Mutating an antibody Fv against archaeal ribonuclease P protein component 4

Target: MHLSEVEQMSRRRRLKDKRRQHALQSRDQLLSMLQDAENHPIEHRKRYARHLFKISRRHRLRLTSEAKEVVCRKCSSLLVQGSTARVRLRNGLKIYTCFSCGHIRRIPYSTSEEVLV

Starting Fv: VH: DVQLQESGPSLVKPSQTLSLTCSVTGDSNPNSYWSWIRKFPGNRLEYMGYVDGIGYTGYNPSLKSRISITRDTSKNQYYLDLNSVTTEDTATYYCANVNRGYWGQGTLVTVSA VL: DIVLTQSPATLSVTPGNSVSLSCRASQSISNYLHWYQQKSHESPRLLIKYATTLASGIPSRFSGSGSGTDFTLSINSVETEDFGMYFCQQANGELSTFGGGTKLEIK

This is the structural model for those sequences.
């Protein structure tokens, strides 16, 4: 493999990394907007949820634990406790139910979470 | 702490474009979004539109395609363009974050021949 | 388009008395309703967020109640500084909207 071929491969890797970094930044910005309900009307947050879902699938990004609490991983609906979703604590589990598609997500809750309620 | 200031002409002729600037200082929230609202004679408020922290815009259908709201985030400035104005567009114009209660002082724009 | 209907249009009150202002939405907006005060030649001042939450720096004589379509702003023991216009504003839809306002004036 010639030095020119190695340089071309390095350049292509840097471009791929730049596109992925941009997608990660967009994901993080959308998540922060979704969690900032005081600043953003519910209809805007619904759009942010769909956008976050779309870029995560397009770029094969894993949804963070925080993102899964506000966006349904199955149908991309915004999860709002008492409105579009239910969150229950039962038998050591946090149980999320999406009212739009019925998807149920069960998570063992940690020591840091058990004190808040 | 957060301050908003509208600037632009106070008199515009019919059929011209009304152009206003909102300058924002003291806001450290990168996700804030900003709206334009106007108050007509007779104390009626009309929400004109918004631009959010990632560049989405939404416009009041009553303004049809006459309205454009844009931003320059490097200057913390937000712009209103209202095309083809008539005397019915005479109002006090505000920039605001209506959900947090931040408003500029308002600028009276009169549309008159 | 979410229409907010405020009533009454004008409310006359003697300082010291209490009043309630009504805002009704054309469709459910959950608790996504804010209340504003605007005095002559001033910018609107946020009073109540999300139907019931008192905004920072607002006197406790102001309170909000309701959800869904029917909302109330209450002023307990009106003071002379409270006279002016009151608007409700919905933060539910794609675009915000304002009610037509209630003028609070001295009796």

The site spans two helices of the target, one bearing Gln29 and Met33 and the other His44, Arg47 and Tyr48, plus the connecting loop around Asn39. Binder residues are marked heavy or light, and unmarked residues are the target's. Numbering is sequential along each chain, without an antibody scheme. All structures and binding effects here are computed, and none is measured. The starting Fv is the first running best.

If the Fv takes heavy Asp52Phe, Ile54Leu and Tyr56Trp with light Tyr32Val, it is predicted to bind less strongly. The original heavy Asp52 and Tyr56 hydrogen-bond to Tyr48 and His51. The mutant cannot be placed reliably, so its contacts are unknown.

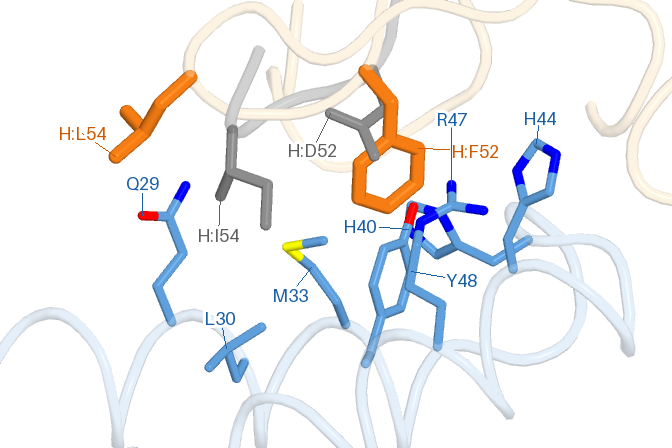
Heavy Ile54Leu and Asp52Phe overlaid on the earlier pose near Met33 and Tyr48, with old side chains gray, new ones orange and target residues blue. Throughout, dashed lines are the polar contacts of just the one model drawn; only those that persist from model to model count as bonds in the text.

With heavy Tyr33Glu, Tyr50Phe and Asp52Asn plus light Glu94Asp, predicted affinity sinks far below the running best. No dependable pose emerges. The mutations remove the ring lying against Asn39, His40, Pro41 and His44 and alter both partners of Arg47, heavy Tyr50 and light Glu94.

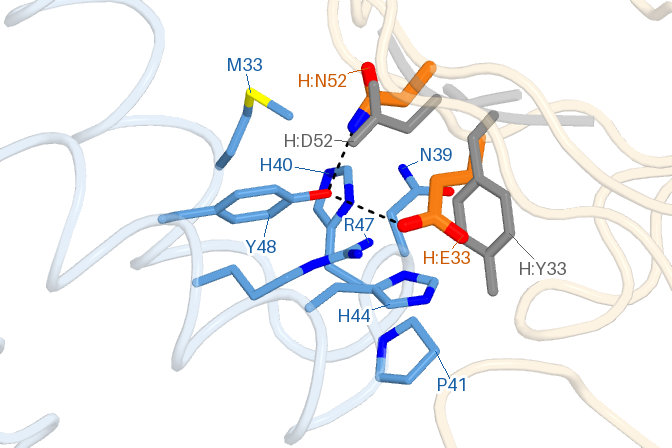
Heavy Tyr33Glu and Asp52Asn beside Pro41, His44 and Arg47.

Following heavy Tyr50Pro, Ile54Pro and Arg100Thr with light Asn92Asp, modelled binding is much weaker, and the pose is uncertain. The old heavy side chains touch both helices and Asn39. Prolines may also distort CDR-H2.

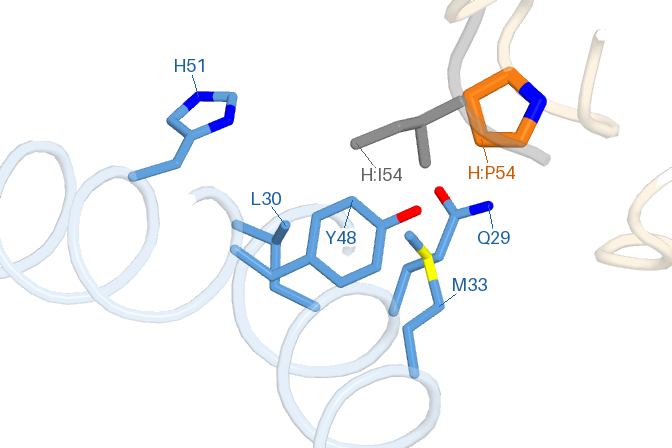
Heavy Ile54Pro overlaid on the earlier pose near Gln29, Met33 and Tyr48.

Heavy Tyr33Trp with Ile54Leu gives a predicted gain in affinity. In CDR-H1, the tryptophan keeps the tyrosine's contacts except His40 and adds a hydrogen bond to the Asn39 backbone, a natural role for an indole NH. The leucine retains Gln29, Met33 and Tyr48 and reaches Leu30, while heavy Asp52 gains a salt bridge to Arg47. Either mutation could be responsible, and both enter the running best.

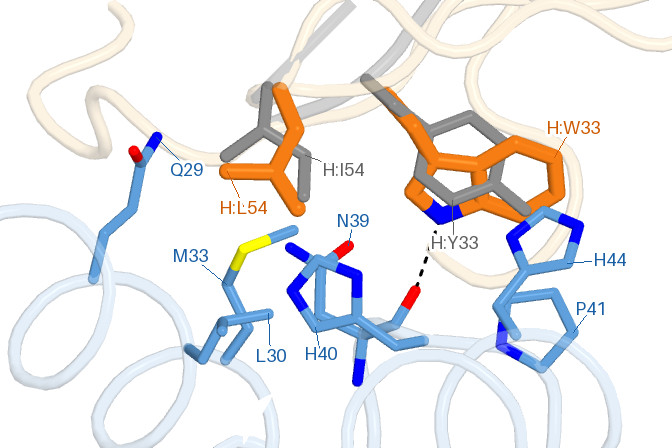
Heavy Ile54Leu and Tyr33Trp among Leu30, Met33, Asn39 and Pro41.

In the computation, heavy Gly53Trp with Gly58Tyr greatly weakens binding. Heavy Gly53 has a backbone hydrogen bond to Gln29, and heavy Gly58 has no lasting contact. Without a trustworthy pose, neither new ring can be singled out.

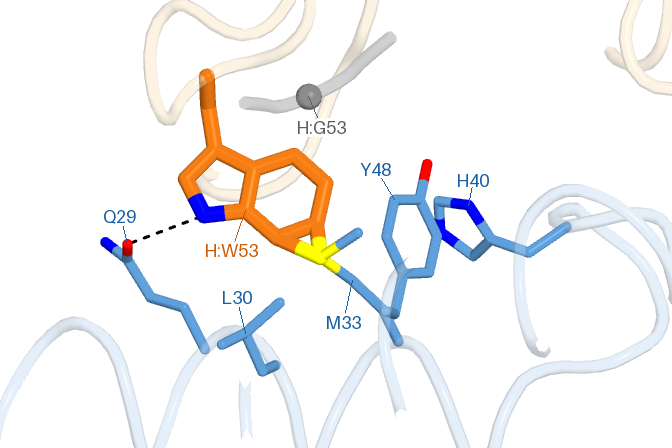
Heavy Gly53Trp near Gln29, Leu30 and Met33.

Once heavy Asn31Thr and Asp52Val and light Tyr32Val and Glu94Tyr are in place, the Fv is expected to bind far more loosely. Both salt bridges to Arg47 vanish, although the new tyrosine hydrogen-bonds to it. The threonine drops hydrogen bonds to Gln29 and Ser32 while gaining one to His40, and light Val32 leaves Ile42. Stripping both acids from around the arginine is a plausible cost.

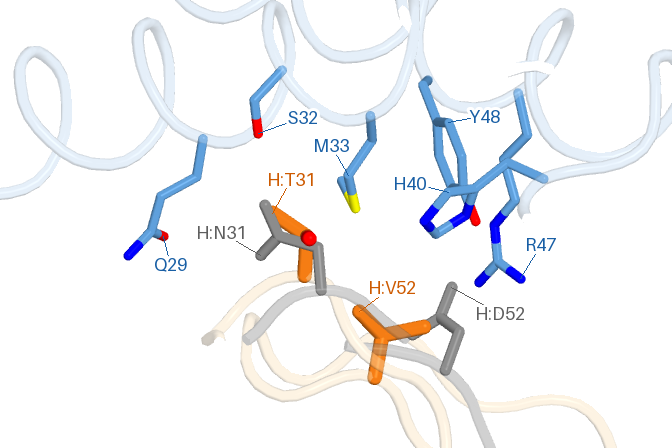
Heavy Asn31Thr and Asp52Val near Gln29, Ser32 and Arg47.

If heavy Asn31Ser and Asn97Thr join light Tyr32Ile and Asn92Tyr, predicted binding is weaker. The heavy mutations give up hydrogen bonds to Gln29, Ser32 and Asn39, perhaps through shorter reach, and add only a backbone bond to His40. Contact with Ile42 passes from light position 32 to light Tyr92.

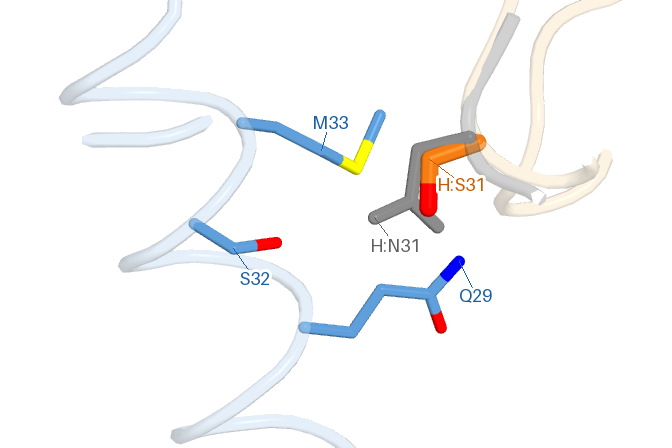
Heavy Asn31Ser beside Gln29, Ser32 and Met33.

For heavy Trp33Tyr with light Ala91Gly, Asn92Leu and Gly93Ser, computed affinity falls far below the running best. The tyrosine regains His40 but loses the bond to the Asn39 backbone. Light Leu92 adds contacts with Ile42 and Glu43, while the other two positions stay marginal. The lost bond may matter, but the contacts hardly explain so large a drop.

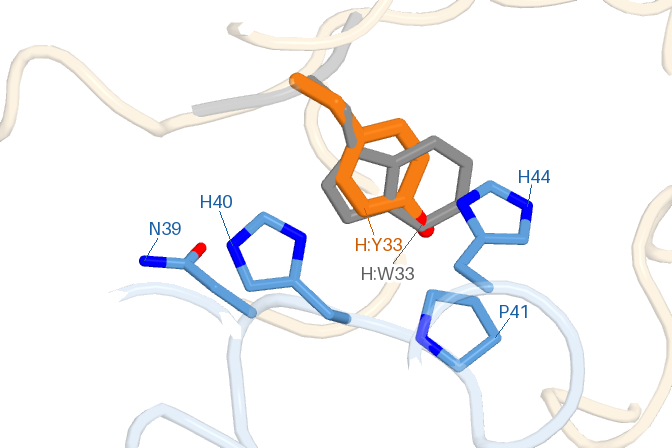
Heavy Trp33Tyr against Asn39, His40, Pro41 and His44.

Following heavy Trp33Asn and Asn99Arg, the Fv is predicted to bind about as strongly as before. The small asparagine only hydrogen-bonds to His44. The arginine in CDR-H3, replacing a residue that merely grazes the target, lies along Asn39, His40 and Pro41 and bonds to the Ala37 backbone, possibly filling in for the indole. The running best is unchanged.

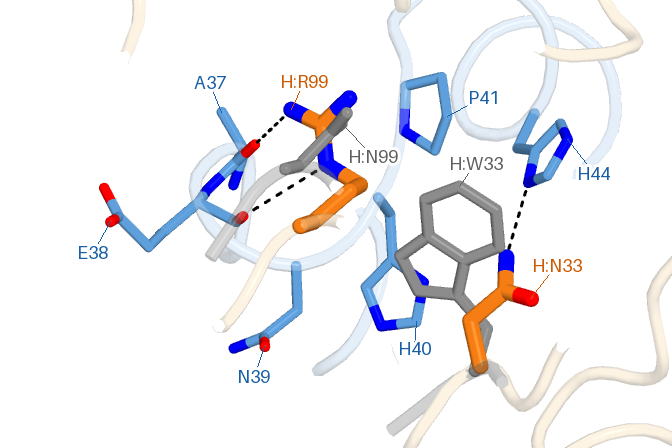
Heavy Asn99Arg and Trp33Asn near Ala37, Asn39, Pro41 and His44.

Heavy Asn31Lys, Trp33Ser and Asp52Phe with light Lys49His give a large predicted loss. The complex is unresolved, but the mutations remove the indole and two salt-bridging side chains, the heavy aspartate at Arg47 and the light framework lysine at Glu38.

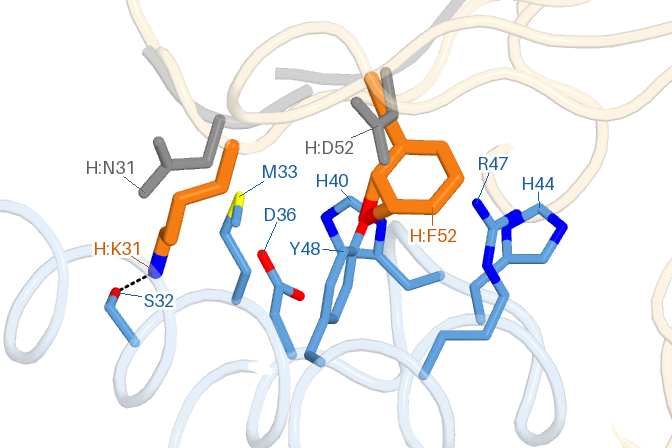
Heavy Asn31Lys and Asp52Phe near Ser32, Met33 and Arg47.

In the model, heavy Asn29Trp with light Tyr50Phe, Gly93Phe and Glu94Met leaves binding about level. Hydrogen bonds to Asp36 and the Glu38 backbone go, as does one salt bridge to Arg47. In exchange, light Phe93 rests on Glu43, and light Met94 on Glu43 and Arg47 while keeping the backbone bond to His44. Packing seems to offset the polar losses, and nothing is carried forward.

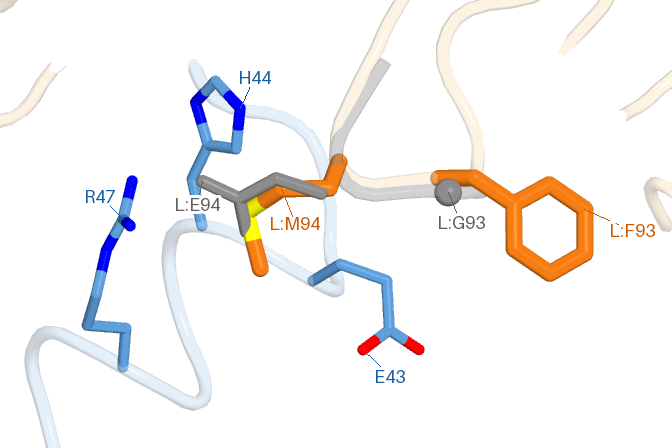
Light Glu94Met and Gly93Phe beside Glu43, His44 and Arg47.

Once heavy Pro30Arg and Gly53Trp and light Ile29Val and Asn92Leu are introduced, the Fv is predicted to bind more tightly. The tryptophan trades glycine's backbone bond for a broad contact with Ser26, Gln29, Leu30 and Met33, a partly hydrophobic helix face suited to a large ring. Heavy Arg30 only brushes the target's loop, and neither light mutation holds a contact. CDR-H1 also rearranges its bonds, with heavy Asn31 turning to Asn39 and heavy Asn29 and Ser32 taking up Gln29. The tryptophan is the likeliest contributor, though its earlier failure alongside heavy Gly58Tyr suggests that context matters. All four mutations enter the running best.

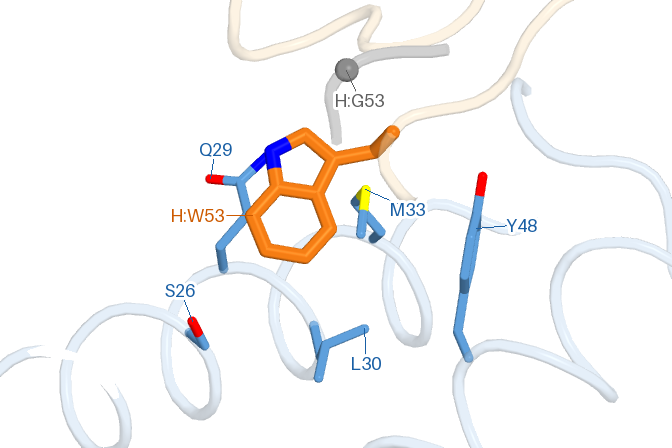
Heavy Gly53Trp against Ser26, Gln29, Leu30 and Met33.

If the Fv takes heavy Asn31Phe and Asn99Pro, it is expected to bind far less strongly. Both asparagines hydrogen-bond with Asn39 in the running best. The mutant has no credible pose, so disruption there is only an inference.

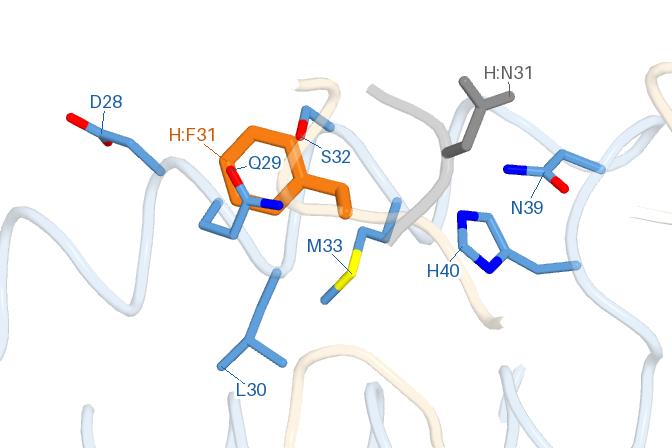
Heavy Asn31Phe overlaid on the earlier pose near Met33, Asn39 and His40.

With heavy Trp33Asn and Trp53Leu, predicted affinity drops far below the running best. The asparagine again bonds only to His44, abandoning Asn39 and Pro41, this time without heavy Arg99 to cover them. The leucine touches Gln29 and Met33 but misses Ser26 and Leu30, and two CDR-H1 bonds to Gln29 disappear. Shrinking both rings probably leaves too little surface buried.

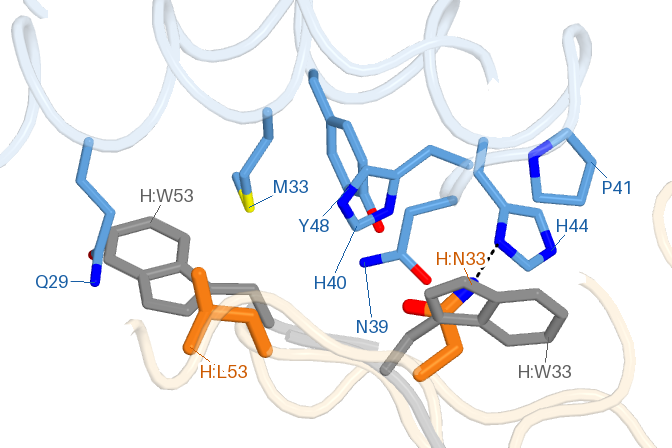
Heavy Trp33Asn and Trp53Leu near Gln29, Met33, Asn39 and His44.

Following heavy Asn99Phe and Arg100His, modelled binding is much weaker, with no settled pose. The old CDR-H3 pair supplies a hydrogen bond to the Asn39 backbone and a salt bridge to Asp36. Phenylalanine's side chain cannot hydrogen-bond this way, and histidine is short and mostly neutral.

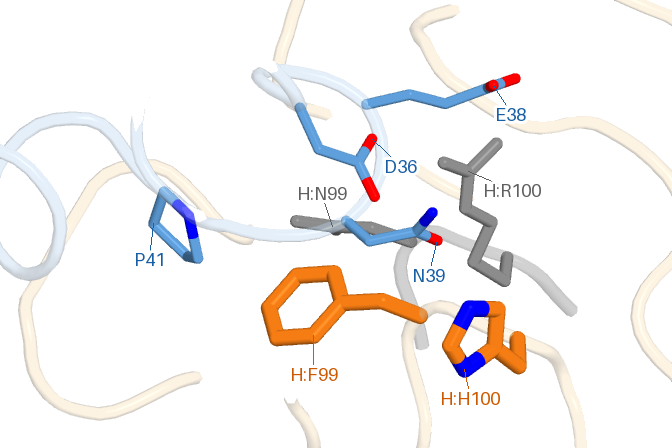
Heavy Asn99Phe and Arg100His near Asp36, Glu38 and Asn39.

Heavy Ser32Gly with Leu54His gives a predicted loss. Glycine gives up the serine's bond to Gln29 and most of its contact with Met33. The leucine, by now lying against Arg47, Tyr48 and His51, becomes a histidine that only skims His51, and light Glu94 loses its salt bridge. Contact thins on both helices, which may explain the result.

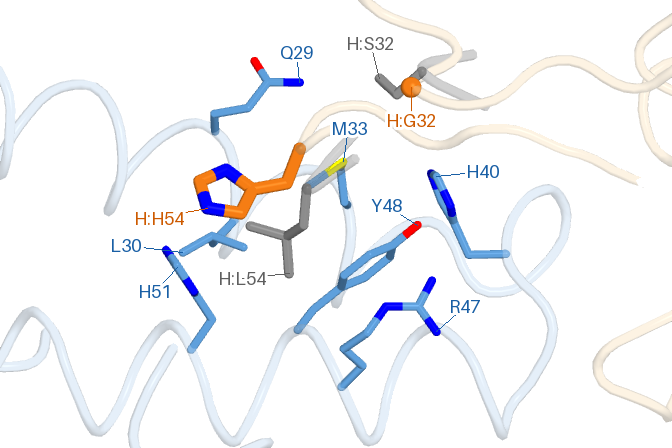
Heavy Leu54His and Ser32Gly near Gln29, Met33, Tyr48 and His51.

The overall best carries heavy Pro30Arg, Tyr33Trp, Gly53Trp and Ile54Leu with light Ile29Val and Asn92Leu. It is predicted to bind far better than the start, with moderate confidence in the interface.

Final Fv: VH: DVQLQESGPSLVKPSQTLSLTCSVTGDSNRNSWWSWIRKFPGNRLEYMGYVDWLGYTGYNPSLKSRISITRDTSKNQYYLDLNSVTTEDTATYYCANVNRGYWGQGTLVTVSA VL: DIVLTQSPATLSVTPGNSVSLSCRASQSVSNYLHWYQQKSHESPRLLIKYATTLASGIPSRFSGSGSGTDFTLSINSVETEDFGMYFCQQALGELSTFGGGTKLEIK

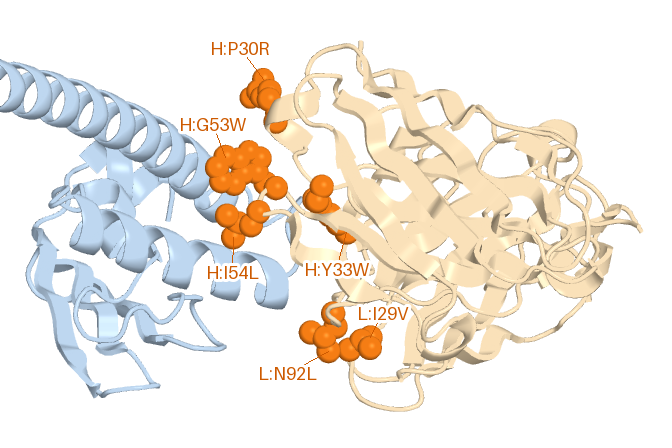
The final complex, with the target pale blue, the binder pale orange and side chains that differ from the start as orange spheres.

The predictions favor a large aromatic at heavy 53 over the Leu30 and Met33 face, an aliphatic side chain at heavy 54, and tryptophan at heavy 33 to cover Pro41 and bond to Asn39. They favor polar partners for the target's loop: asparagines at heavy 31, 97 and 99 for Asn39, arginine at heavy 100 for Asp36, and lysine at light 49 for Glu38. Heavy Ser32 serves Gln29, while Arg47 is held by heavy Tyr50, heavy Asp52 and light Glu94, the last of which appears replaceable when packing compensates.

They disfavor removing the acid at heavy 52, replacing heavy Asn31, putting prolines in the contact loops, and shrinking heavy Trp33 without covering the target's loop another way. Every mutant combines mutations, so each of these preferences is an inference.